Changing a minibinder against a Hyphomicrobiales outer membrane lipoprotein

Target, an outer membrane lipoprotein from Hyphomicrobiales: MRRAVYLLSLALAGSQPLAAAAQEANFLQSLAGNWQGAGQVLMRIGSDPVNVRCSFATTAGRANFSMNGSCRGFVVVRRAVSANLRVSGGRYTGTYVGPMGLPSALSGSRRGNAINLSVRWARPVNGDRNATMTIEKVGADGLRLRTVDRDHATGGSVVTSNIDLMRQ

Starting binder: SDYEDYEANYSPEDEDRFYDDFDELYRKSKTLSEAEIRAEFDKLLEKYKDTGMIYELKSMKVRN

The two are predicted to dock like this:
Amino acid sequence: MRRAVYLLSLALAGSQPLAAAAQEANFLQSLAGNWQGAGQVLMRIGSDPVNVRCSFATTAGRANFSMNGSCRGFVVVRRAVSANLRVSGGRYTGTYVGPMGLPSALSGSRRGNAINLSVRWARPVNGDRNATMTIEKVGADGLRLRTVDRDHATGGSVVTSNIDLMRQ
Amino acid sequence: SDYEDYEANYSPEDEDRFYDDFDELYRKSKTLSEAEIRAEFDKLLEKYKDTGMIYELKSMKVRN
């Protein structure tokens, strides 16, 4: 009886990778669309925040997610960015391409409605090559993009960008 | 490549100066017209044309 229950549990465990992949694909599909919003970015830690307005187009496959858009600041400055992610076994990997066109590496995982990503910048930013990025779904029609970097002078964490988007 | 050219021309002193100038332009921009802001960006392009920071400035697509 205990072995029969254990064997049944193994059968259910054998089906769980397909269910987990389907759940991940559904989450990525829920992020697809056209998004517009606003937020603040720091050109460097210690700078005044720059108010930005952003628009993004996102697409999703079974295990891929693509995000392309731009943010515009103080009327005349527009900066294009993109991100491309792949997920396998709950692990996200990918590339962020900032306005200079240099690829930075992304790696991380989803917890709840947020994809939490470690960043390795293509070049040093704010004193090292490390940051974190979060892509968070907020309700049915909200998306939040956030970057956190380390202030080496204080040892504290600083939000270097925070963008709140609404589905269009 | 632009990254190789950026690295070859990179200076921490140029970077610090650039971000000081950029912060000042952002503060001024709140009282400037679009034409005046565009002119200030042209001054930055000239000032930093021979530095690694030119690649940061080129990444900015200034609106018409």

Every structure and every change in binding described here is a computer prediction, not a laboratory measurement.

Round 1. Y19E and Y26W together rank worse than the starting design, the first baseline. Binder Tyr19 rests against target Met43 and Arg44, while Tyr26 covers target Pro49, Val50 and Phe74 and hydrogen-bonds to the Asn51 backbone. Glutamate removes one ring and tryptophan enlarges the other, but the variant has no reliable placement, so neither can be singled out.

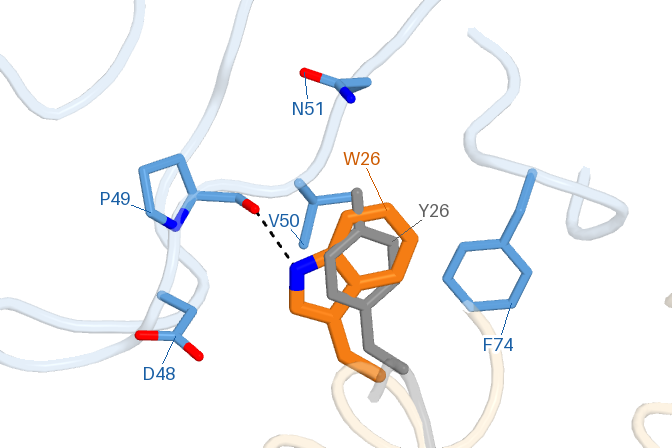
Y26W beside target Asp48, Pro49, Val50, Asn51 and Phe74, with the old side chain gray, the new one orange and target residues blue. Dashes in these pictures mark polar contacts in a single prediction; the text goes by what most predictions agree on, which may be fewer bonds.

Round 2. With Y19E and V62L, predicted binding is reduced. Val62, in the binder's tail, normally touches target Val76, and again no dependable complex emerges. Y19E is common to both rounds, which hints that target Met43 prefers a ring to a charge, though each partner change could also be responsible.

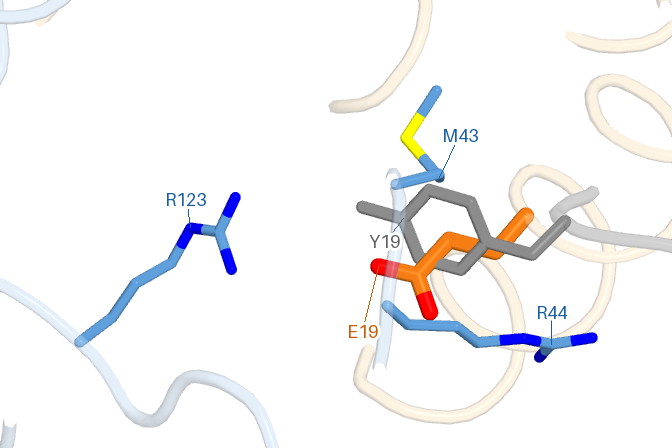
Y19E with target Met43, Arg44 and Arg123.

Round 3. D23H with R63A has a negative predicted effect. In the binder's second helix, Asp23 forms a salt bridge with target Arg44 and a hydrogen bond with Ser47. Histidine gives these up to lie against target Asp48 and bond to its backbone, and binder Arg27 loses its bridge to Asp48. Ala63 keeps the backbone bond to target Val76, so the visible losses cluster around position 23.

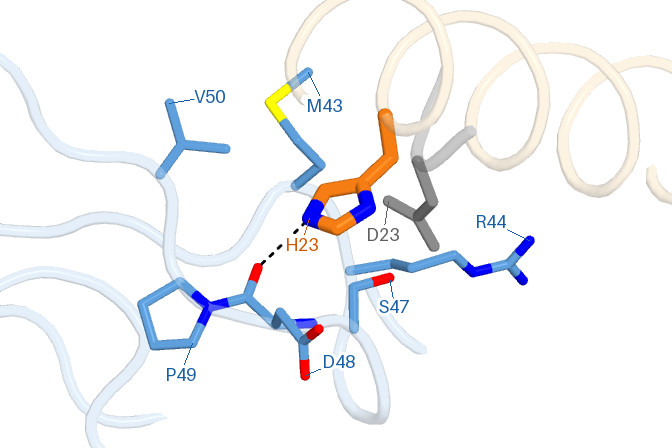
D23H among target Met43, Arg44, Ser47, Asp48, Pro49 and Val50.

Round 4. E15G plus E56P ranks worse. Binder Glu15 and Glu56 pair with target Arg123 and Arg79, respectively. Both charges go, and both replacements tend to destabilize helices. The variant's position on the target is uncertain, so lost pairing and a disturbed fold are both plausible causes.

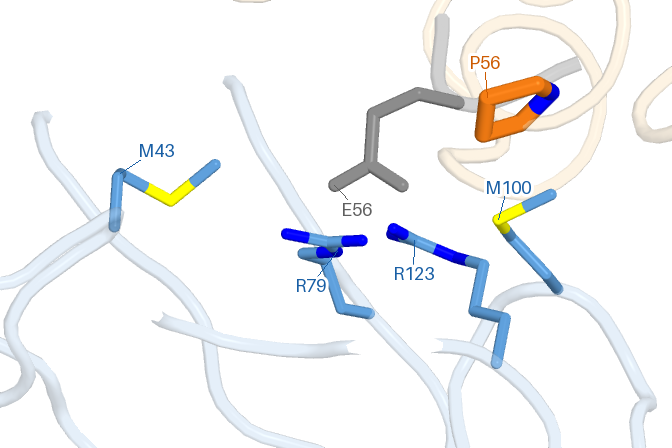
E56P, laid onto the earlier design's pose, with target Met43, Arg79, Met100 and Arg123.

Round 5. Y26I, E56W and S59Y leave predicted binding about unchanged, and the baseline stays. Ile26 still meets target Val50 and Phe74 but loses Pro49 and the Asn51 bond. In the fourth helix, Trp56 trades the Arg79 bridge for packing on target Met43 and Met100, while Tyr59 bonds to the Pro99 backbone instead of Arg79. New nonpolar contact may offset the lost polar pairs.

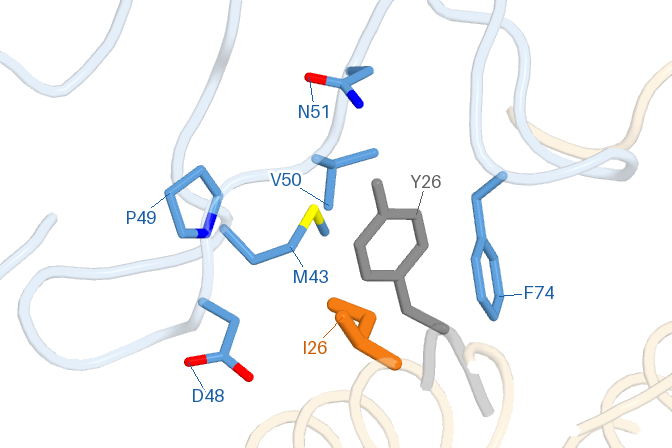
Y26I near target Met43, Asp48, Pro49, Val50, Asn51 and Phe74.

Round 6. The predicted effect of Y6W and S29D is negative. Tyr6, in the binder's first helix, lies against target Met100 and Arg123 and hydrogen-bonds to the latter. Tryptophan only grazes Arg123 and Pro124, suggesting that it is too bulky here. Asp29 retains serine's contact with target Phe74, but a charge beside that ring may also be costly.

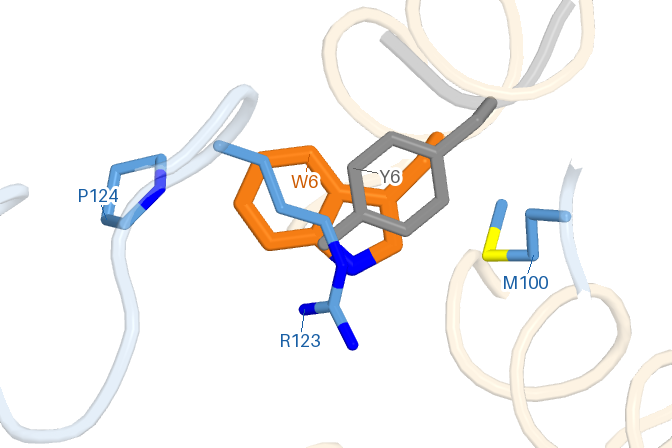
Y6W with target Met100, Arg123 and Pro124.

Round 7. Predicted binding is reduced by E15W and R27Q. These remove the charges that pair binder Glu15 with target Arg123 and binder Arg27 with target Asp48. No trustworthy arrangement results, as in the earlier round that replaced Glu15, so the new side chains' contacts are unknown.

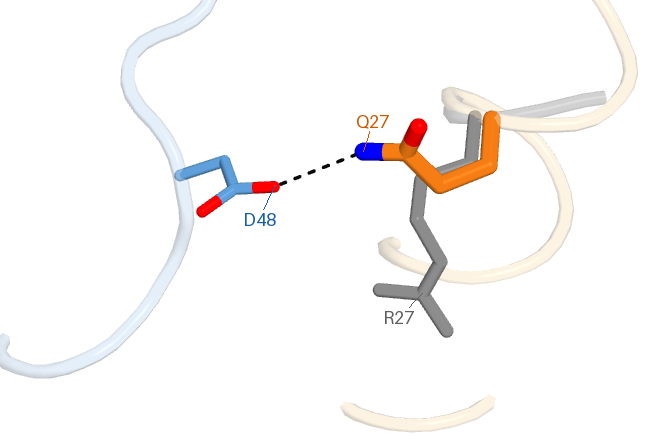
R27Q and target Asp48.

Round 8. The combination of F22L, Y26R and E56W ranks worse, and the starting design remains the baseline. Binder Phe22 spans target Met43 and Phe74, next to the surface under Tyr26. The variant cannot be placed reliably. Since Trp56 was tolerated in round 5, suspicion falls on the two lost rings, particularly on putting arginine over a nonpolar patch.

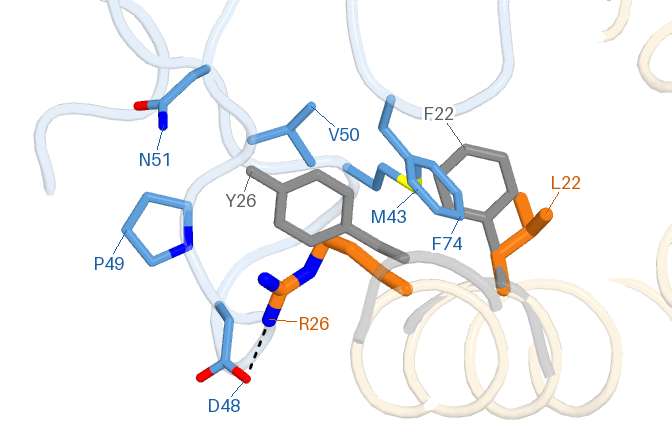
Y26R and F22L with target Met43, Asp48, Pro49, Val50, Asn51 and Phe74.

Round 9. F22L, D23Q and I37A improve predicted binding, and all three enter the baseline. Leu22 still reaches target Met43 and Phe74, and Ala37, in the third helix, still touches Val76. Gln23 leaves target Arg44 and Ser47 to pack on Met43 and bond to the Asp48 backbone, while binder Arg27 loses its bridge. Round 3 showed the same bond and losses, so the Met43 contact or the smaller side chains at 22 and 37 may make the difference.

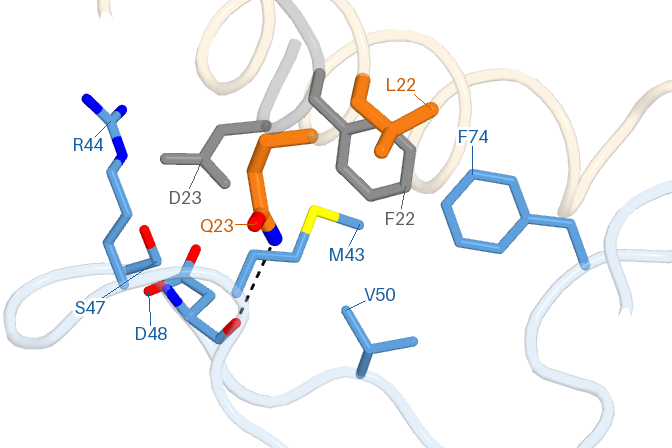
D23Q and F22L with target Met43, Arg44, Ser47, Asp48, Val50 and Phe74.

Round 10. Y6F with R38F ranks better and becomes the baseline. Phe6 keeps tyrosine's packing on target Met100 and Arg123, and the hydroxyl it lacks was no longer bonding in the previous baseline. Phe38 touches target Val76 as arginine did. The partners are the same, but more hydrophobic side chains probably suit methionine and valine better; the two contributions cannot be separated.

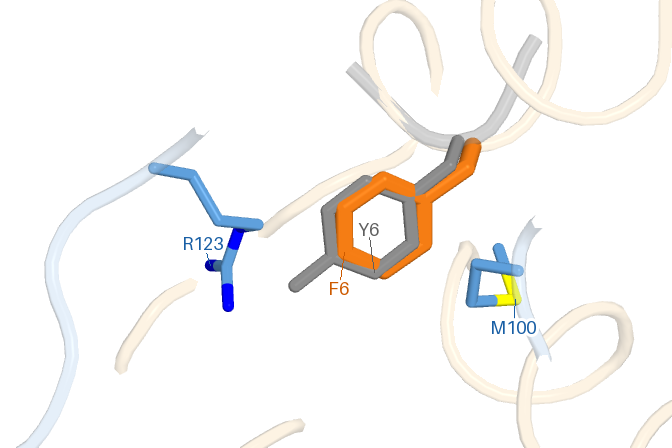
Y6F against target Met100 and Arg123.

Round 11. With Y10T and V62Q, the predicted effect is negative. Tyr10, in a binder loop, only brushes target Arg123, and threonine makes no lasting contact. Gln62 keeps the backbone bond to target Val76 and the contact with Arg78, but loses valine's packing on Val76 and Val77, perhaps because an amide suits them poorly. Binder Tyr19 also comes off target Met43.

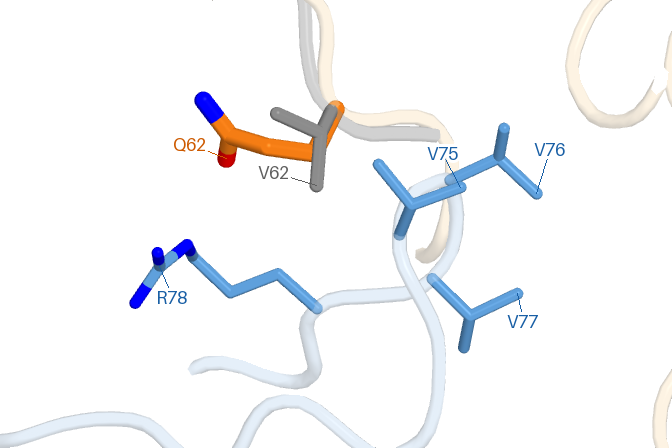
V62Q along target Val75, Val76, Val77 and Arg78.

Round 12. Predicted binding is improved by F18M and E56M, which are both carried forward. Met56 exchanges the salt bridge with target Arg79 for packing on Met100, a natural partner for a flexible nonpolar chain. As in round 5, that bridge looks dispensable. Neither residue at binder position 18 holds a contact with the target, so any contribution there is presumably indirect.

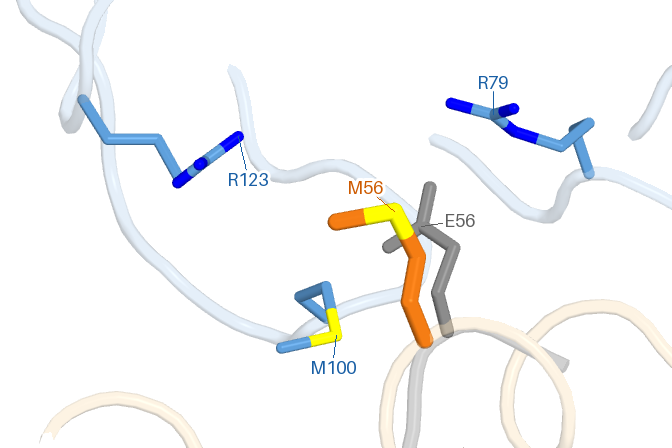
E56M with target Arg79, Met100 and Arg123.

Round 13. E15Q and L22M rank far worse. Met22 keeps leucine's contact with target Met43 and adds Val77, but neutral Gln15 loses the bridge to target Arg123. Binder Phe6 and Tyr10, which hydrogen-bonds to Arg123 in the baseline, lose that arginine too, and Gln23 shifts from target Asp48 to Ser47. A new bridge from binder Glu7 to Arg123 does not appear to compensate. Glu15 may hold the arginine in place for its neighbors.

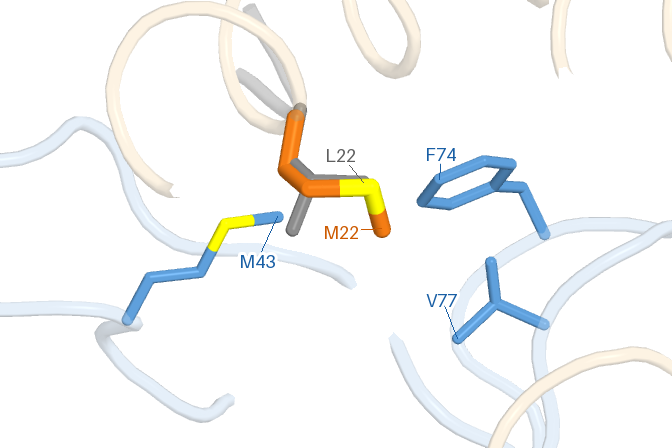
L22M with target Met43, Phe74 and Val77.

Round 14. D20Q and V62W reduce predicted binding. Gln20 loses aspartate's salt bridge to target Arg44 and finds no steady replacement. Trp62 retains the backbone bond and touches target Arg72, Val76 and Arg78, but misses Val77, which the compact valine reaches. Either loss could explain the result, which comes despite binder Arg27 regaining its bridge to target Asp48.

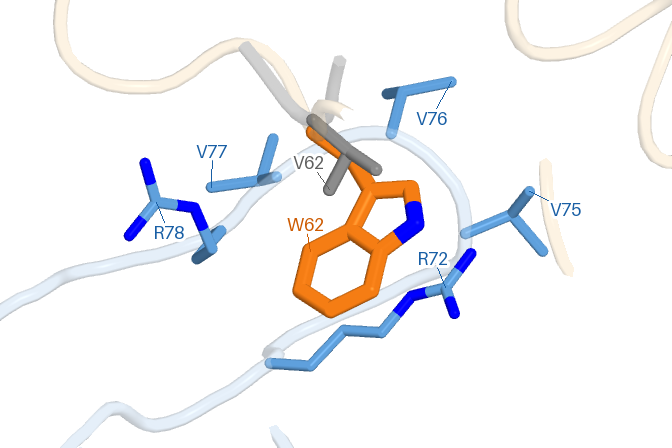
V62W with target Arg72, Val75, Val76, Val77 and Arg78.

Round 15. A37I and F38R, which restore two starting residues, have a negative predicted effect. Ile37 packs on target Val75 and Val76, where alanine only skims Val76, and Arg38 still touches Val76. Binder Tyr10 loses its bond to target Arg123. The local contacts do not explain the decline, though together with round 10 it suggests that Val76 favors phenylalanine over a charged neighbor.

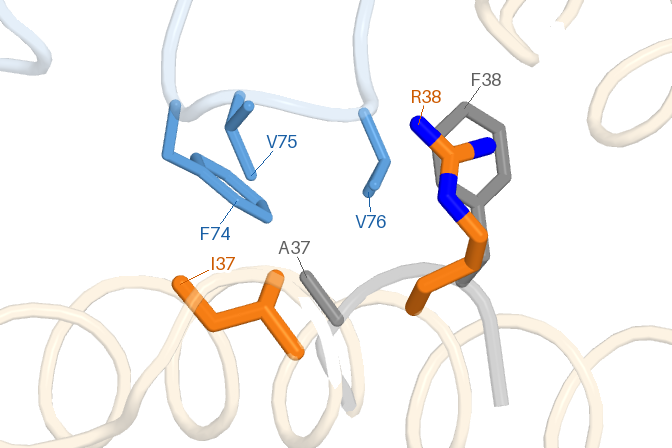
A37I and F38R beside target Phe74, Val75 and Val76.

Round 16. With E15R and E34L, the design ranks far worse. Leu34 touches target Val75 just as glutamate did. Arg15 replaces the attraction to target Arg123 with a like charge and bonds to the Pro124 backbone instead. Binder Phe6 and Tyr10 again lose Arg123, and Ser59 leaves target Pro99. The echo of round 13 points to position 15, although it is never changed alone.

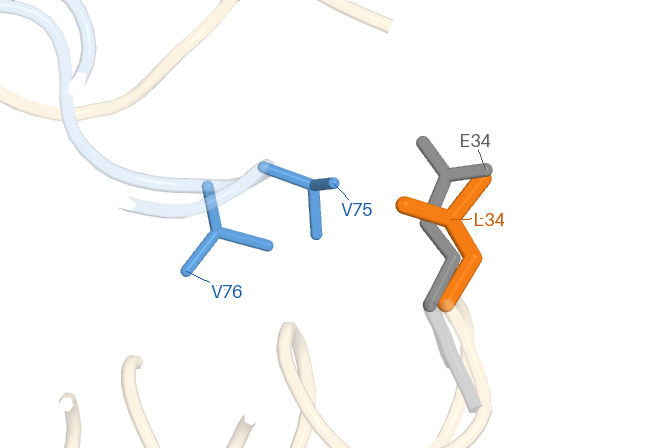
E34L next to target Val75 and Val76.

The best design is the baseline from round 12, carrying Y6F, F18M, F22L, D23Q, I37A, R38F and E56M. It ranks far better than the start, and its interface is predicted with confidence.

Final binder: SDYEDFEANYSPEDEDRMYDDLQELYRKSKTLSEAEAFAEFDKLLEKYKDTGMIYMLKSMKVRN

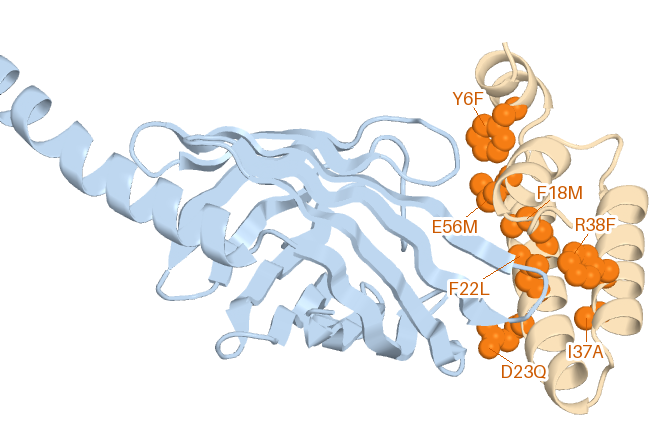
The whole final complex, with the target pale blue, the binder pale orange and side chains that differ from the start as orange spheres.

The predictions favor a binder that meets this target's arginines Arg123 and Arg44 with acids and covers its nonpolar surface with modestly sized hydrophobic groups. Binder Glu15 has the strongest support: every variant replacing it ranks worse, and it shares Arg123 with Phe6 and Tyr10. Asp16 and Asp20 pair with Arg44, whereas the starting bridges from positions 23, 27 and 56 appear expendable.

On the nonpolar side, the favored arrangement puts binder Tyr19 and Leu22 on target Met43, Tyr26 on Val50 and Phe74, Phe6 and Met56 on Met100, and Phe38 and Phe41 on Val76. Gln23 supplies a hydrogen bond to the target's Asp48 backbone. Met60 and Val62 pack along target Val76 to Arg79 and bond to that stretch's backbone, with valine preferred at 62 over the larger residues tried.

The predictions argue against neutralizing or reversing the charge at 15, placing charges at 19, 26, 29 or 38, and using tryptophan at 6, 26 or 62. All changes are tested in combination, so each preference for a single position remains an inference.